Scientist: The target is a bacterial OmpR/PhoB-type domain-containing protein, possibly just one domain of it: MRPAGVPSLAVNSLGPLEIAVDGARLPATAWRSPKARELLLFLLCHPVGRTREQLGLALWPDASPAQIKNDLHITLHQLRATLGRPDWIVFEEERYRINPRFGVEFDGLLFEAEVRAAGAAGAAGAALAKTRDTVPLARALERYKGDFLEGAGAGDWHLEPRERWRRLYFEGRFALGEPLRPG

The starting design is a 72-residue minibinder: GLRERLIEILGEYDDLFNEAMRGHERPEYSPEARARLRELLRMLDDIIRSADENTRRYAESLAEWIERALAQ

How does it sit?

Colleague: The structures and binding effects here are all computed predictions, not experimental findings. On binder helix 1, Ile7 and Leu10 lie around target Ile74, Asp14 and Asp15 pair with target Arg80 and Arg52, and Phe17, Asn18 and Met21 extend the contact. Loop residue Glu25 reaches target Arg101, while Tyr58 and Trp65 on helix 3 both meet target His77.

Scientist: Tyr13 on helix 1 only grazes target Pro86. Is Y13K likely to make the binder stickier?

Colleague: No, likely far less sticky, with no reliable pose. So faint a contact doesn't explain that; perhaps the ring supports the binder's own fold.

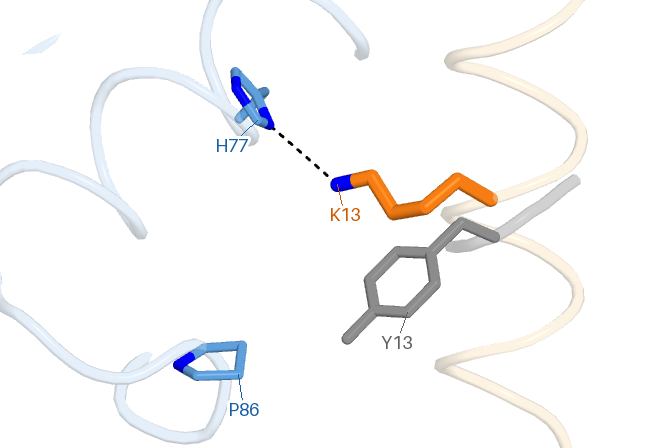
Y13K beside target His77 and Pro86, with the old side chain gray, the new one orange and target residues blue. Only one of the repeated predictions is pictured each time, with dashes for its possible hydrogen bonds; the text goes by what most predictions agree on, which may be fewer bonds.

Scientist: Leu62 on helix 3 brushes target His77. Would you keep L62H or drop it?

Colleague: Drop it; predicted binding suffers badly. The design has no convincing placement, possibly because a polar ring upsets packing that leucine supports.

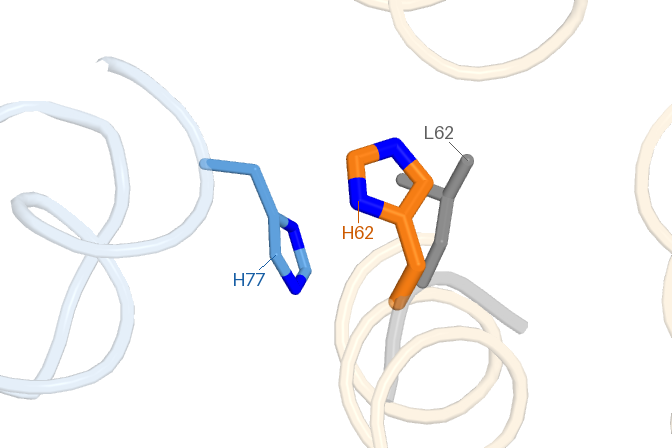
L62H beside target His77.

Scientist: Say what F17L with L62A does. Binder Phe17 rests against target Arg80, Pro86 and Asp87, and Leu62 skims target His77.

Colleague: The pair greatly loosens the modelled interaction, leaving the pose uncertain. Both side chains shrink and may leave gaps, but neither can be blamed alone.

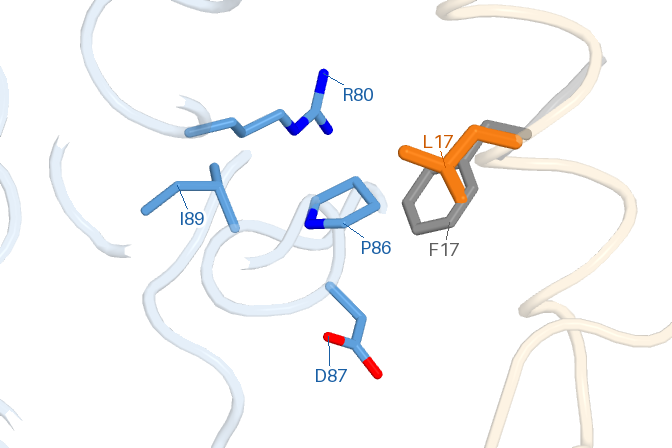
F17L among target Arg80, Pro86, Asp87 and Ile89.

Scientist: Binder Leu10 touches target Ile74 and His77, while Asp14 bonds with target Arg80 and Tyr96. Is L10F with D14E likely to be stickier?

Colleague: No, likely much less sticky, and no dependable pose emerges. Both substitutions preserve chemical character but add size, so the fit here may be tight.

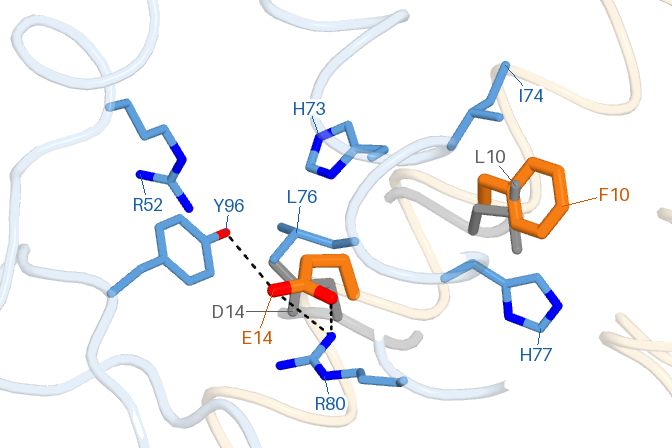
L10F and D14E among target Arg52, His73, Ile74, His77, Arg80 and Tyr96.

Scientist: Binder Asn18 leans on target Phe91. Keep N18D or drop it?

Colleague: Drop it; computed binding falls sharply, without a trustworthy pose. The shape hardly changes, which suggests that a charge is unwelcome against that aromatic ring.

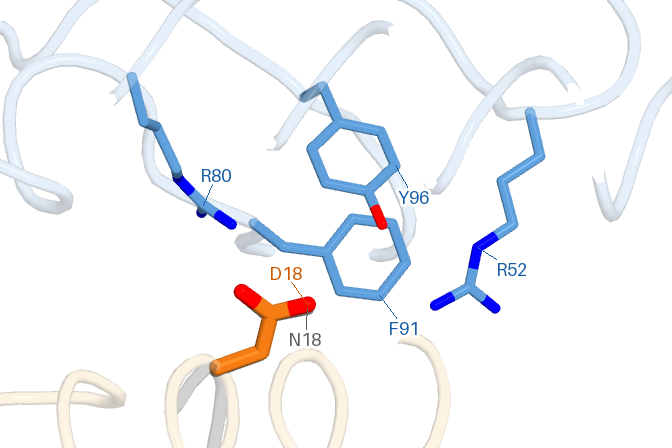
N18D near target Arg52, Arg80, Phe91 and Tyr96.

Scientist: Binder Tyr58 lies against target His77 and Gln78, hydrogen bonding to the latter. Say what Y58F does.

Colleague: It tightens the predicted interaction, and this design becomes the parent. Phe58 contacts target Ile74 and His77, and binder Asp14 switches its hydrogen bond from target Tyr96 to His73. Without its hydroxyl, the ring may settle more easily against nonpolar Ile74.

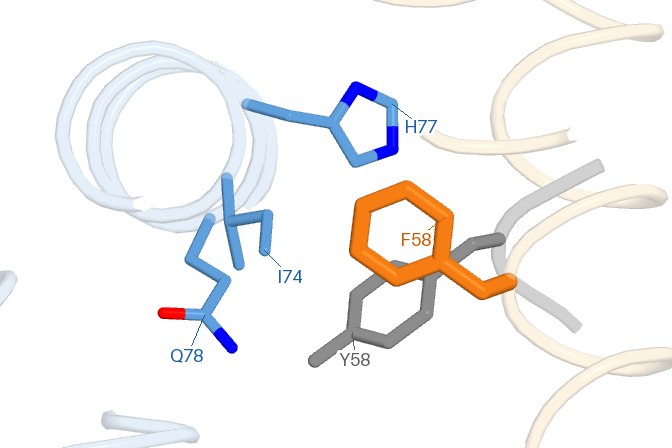
Y58F with target Ile74, His77 and Gln78.

Scientist: Arg3, early in helix 1, scarcely reaches target Ile74. Is R3G likely to make the parent stickier?

Colleague: Yes, likely stickier, so the parent now carries R3G and Y58F. Gly3 makes no lasting target contact, so the contacts leave the gain unexplained.

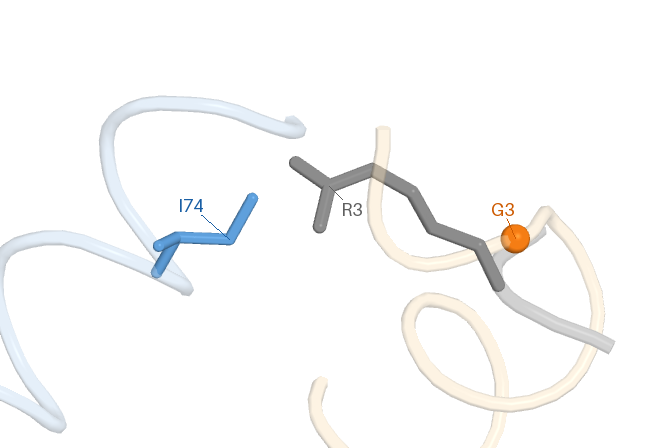
R3G near target Ile74.

Scientist: In this parent, Glu25 forms a salt bridge with target Arg101, and Ser61 on helix 3 hydrogen bonds to target His77. Would you keep E25Y with S61M?

Colleague: Drop it; expected binding suffers heavily, and the binder finds no clear position. Losing both polar interactions could explain it, though their shares are unknown.

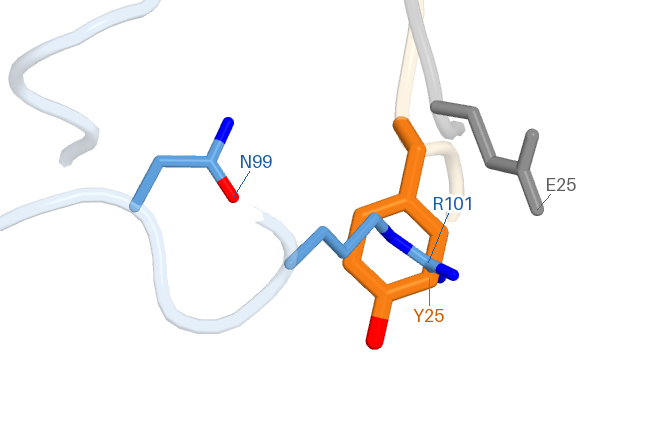
E25Y laid onto the parent's pose, near target Asn99 and Arg101.

Scientist: Leu2 on helix 1 touches target Ile74 in the parent. Say what L2F does.

Colleague: Nothing notable; the predicted interaction holds, and the parent stays. Phenylalanine meets the same residue, so either greasy side chain seems adequate.

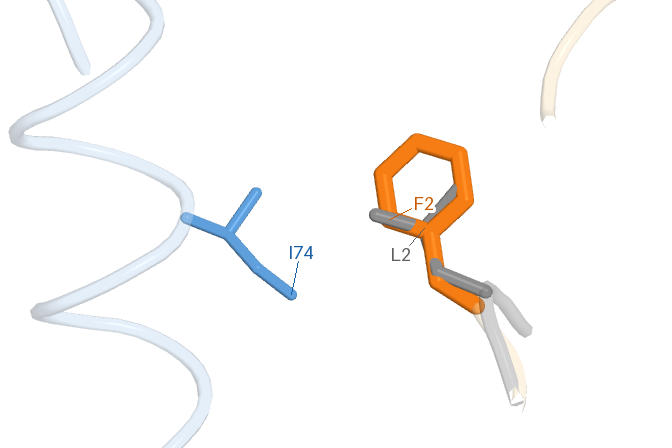
L2F beside target Ile74.

Scientist: Binder Leu10 now contacts target His73, Ile74 and His77, and Leu62 rests on that same His77. Is L10F with L62I likely to be stickier?

Colleague: No, likely far less sticky. Ile62 retains its contact, but Phe10 loses target His73. Binder Asp14 trades that histidine for target Tyr96, and Glu25 loses packing against target Arg101. Both designs containing Phe10 fare badly, hinting at crowding, but neither isolates it.

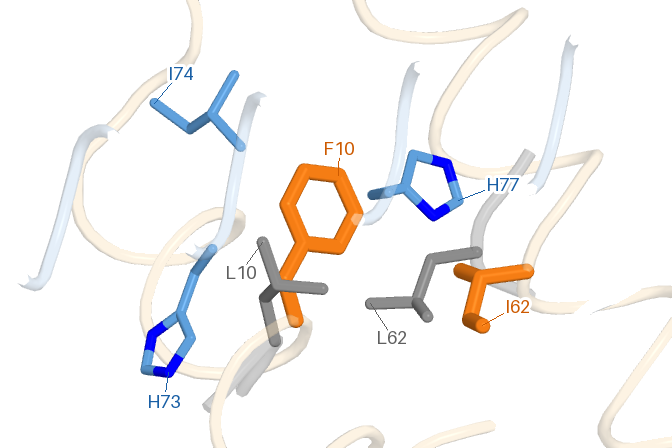
L10F and L62I with target His73, Ile74 and His77.

Scientist: Binder Tyr13 grazes target Pro86, and Met21 lies against target Asp87. Keep Y13L with M21F, or drop it?

Colleague: Drop it; modelled binding is much poorer. Leu13 has no stable target contact, and Phe21 moves to target Val90. As with Y13K, losing tyrosine may matter, although the rigid ring at 21 could also contribute.

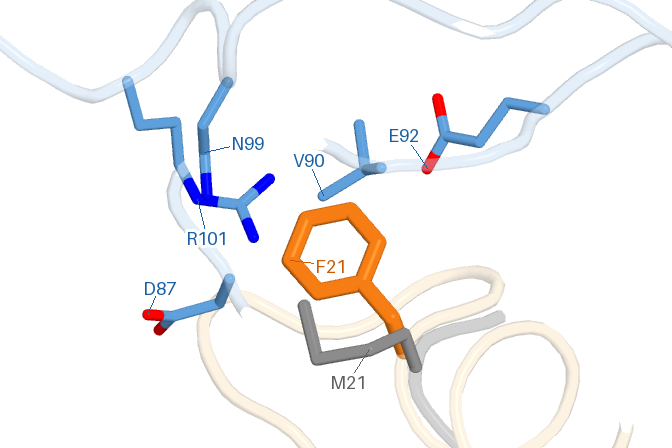
M21F near target Asp87, Val90, Glu92, Asn99 and Arg101.

Scientist: Say what E25D does, given binder Glu25's salt bridge to target Arg101.

Colleague: Nothing notable; the computed interaction holds, and the parent keeps glutamate. The shorter acid preserves the bridge, so length seems secondary. Binder Arg57 also comes near the like-charged target Arg32.

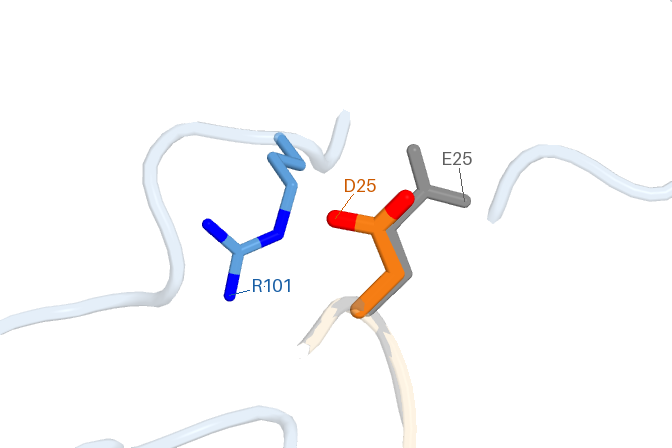
E25D beside target Arg101.

Scientist: Is E25K, at that same bridge, likely to make the binder stickier?

Colleague: No, likely less sticky. Lysine still touches target Arg101, but sets positive against positive. Together with E25D, that points to charge as the useful feature.

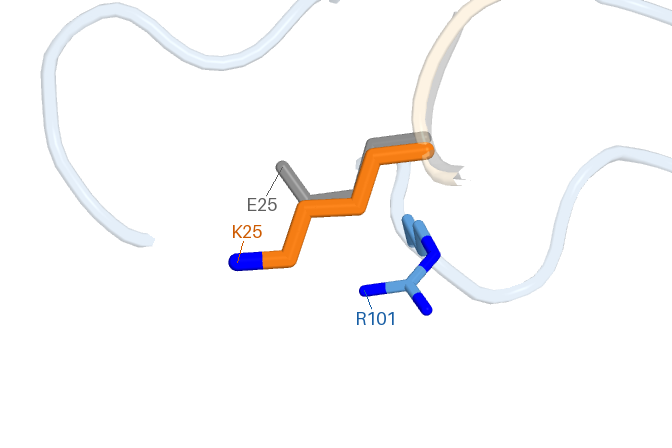
E25K beside target Arg101.

Scientist: Gly11 on helix 1 hardly meets target His73. Would you keep G11T?

Colleague: Either way; predicted binding doesn't shift appreciably, and the parent retains glycine. Threonine does rest against that histidine, apparently without net benefit.

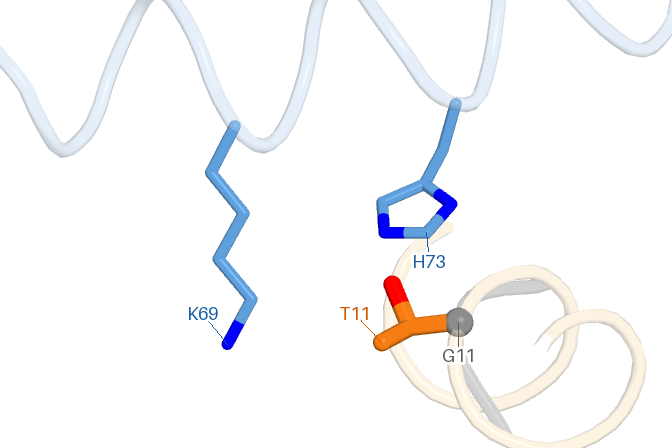
G11T near target Lys69 and His73.

Scientist: Binder Phe17 sits against target Arg80, Pro86 and Asp87. Say what F17W does.

Colleague: It loosens the modelled interaction. Tryptophan keeps target Pro86 and Asp87 but exchanges Arg80 for Val90, and binder Met21 loses target Asp87. The larger ring probably fits this patch less well.

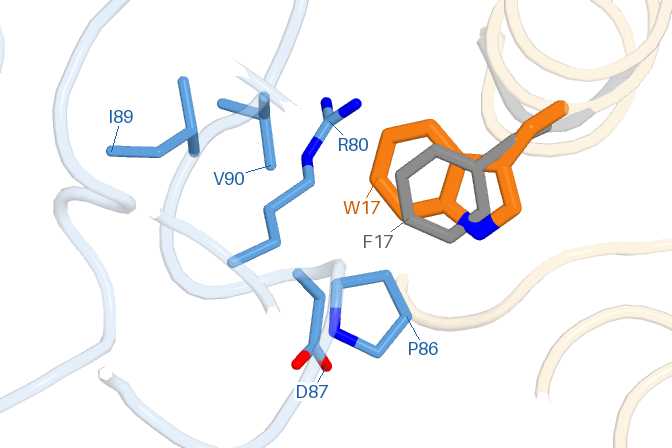
F17W among target Arg80, Pro86, Asp87, Ile89 and Val90.

Scientist: Binder Leu62 rests on target His77. Is L62R likely to be stickier?

Colleague: No, likely far less sticky. Arginine touches and hydrogen bonds to that histidine, but binder Trp65 loses it. Binder Phe58 gains target Gln78, and Arg57 approaches target Arg32. As with L62H, a polar replacement may disturb nonpolar packing.

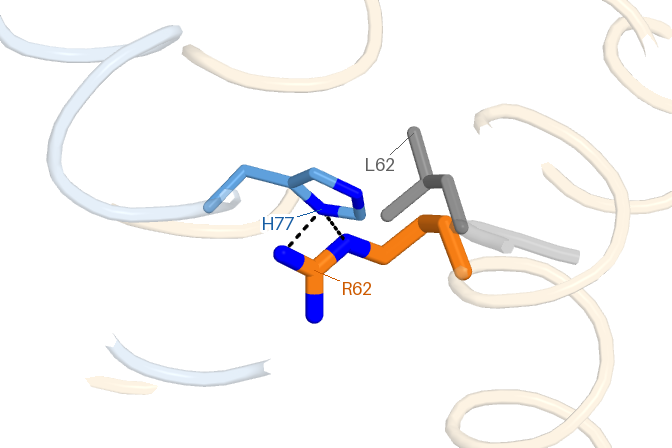
L62R beside target His77.

Scientist: Binder Phe58 touches target Ile74 and His77, while Trp65 covers target His77, Arg80, Ala81 and Pro86. Would you keep F58D with W65F or drop it?

Colleague: Keep it; predicted binding improves, making this the parent. Asp58 retains the old contacts and adds a salt bridge to target Arg32, a hydrogen bond to Gln78 and a backbone hydrogen bond with His77. Phe65 keeps tryptophan's partners and adds target Gly84 and Arg85. Binder Ile7 gains target His73, while Asp14 leaves it for target Tyr96. Charge pairing and a snugger ring may both help, but neither is tested alone.

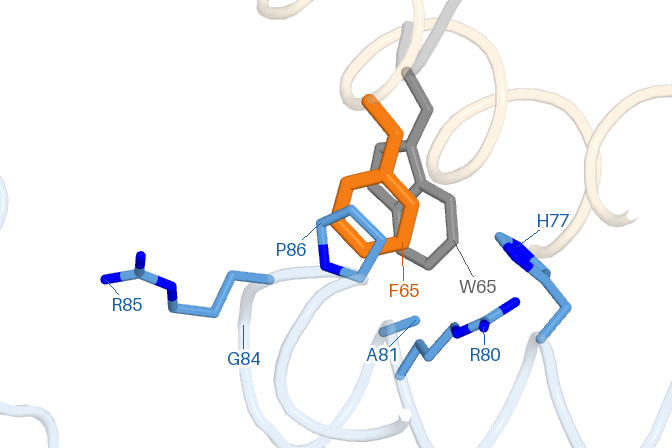
W65F among target His77, Arg80, Ala81, Gly84, Arg85 and Pro86.

Scientist: Which design is best overall?

Colleague: The one carrying R3G, Y58D and W65F relative to the start. It is predicted to bind far better, with a confidently modelled interface: GLGERLIEILGEYDDLFNEAMRGHERPEYSPEARARLRELLRMLDDIIRSADENTRRDAESLAEFIERALAQ

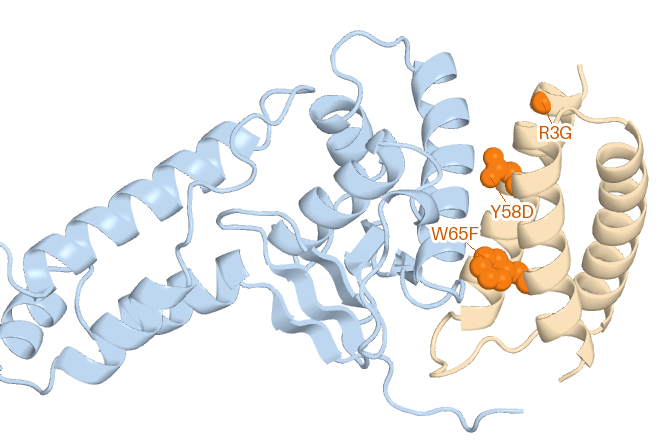
The final complex, with the target pale blue, the binder pale orange and side chains that differ from the start as orange spheres.

Scientist: What does this target want from a binder?

Colleague: The predictions favor two helices gathered around the target helix bearing Ile74, His77 and Arg80. On binder helix 1, that means aliphatic side chains at 7 and 10, aspartate at 14 for target Arg80 and Tyr96, and neutral asparagine at 18 against target Phe91. Binder Phe17 and Met21 cover the target's Pro86 and Asp87 loop, and either acid at 25 suits target Arg101.

On helix 3, they favor Ser61 and Leu62 beside target His77, with Asp58 reaching target Arg32 and Phe65 lying against the loop that follows the target helix. Those last two are supported only as a pair.

They disfavor lysine at binder positions 13 or 25, tryptophan at 17, aspartate at 18, and histidine or arginine at 62. Extra bulk at 10, 14, 21 or 61 is suspect too, though it appears only in combined substitutions.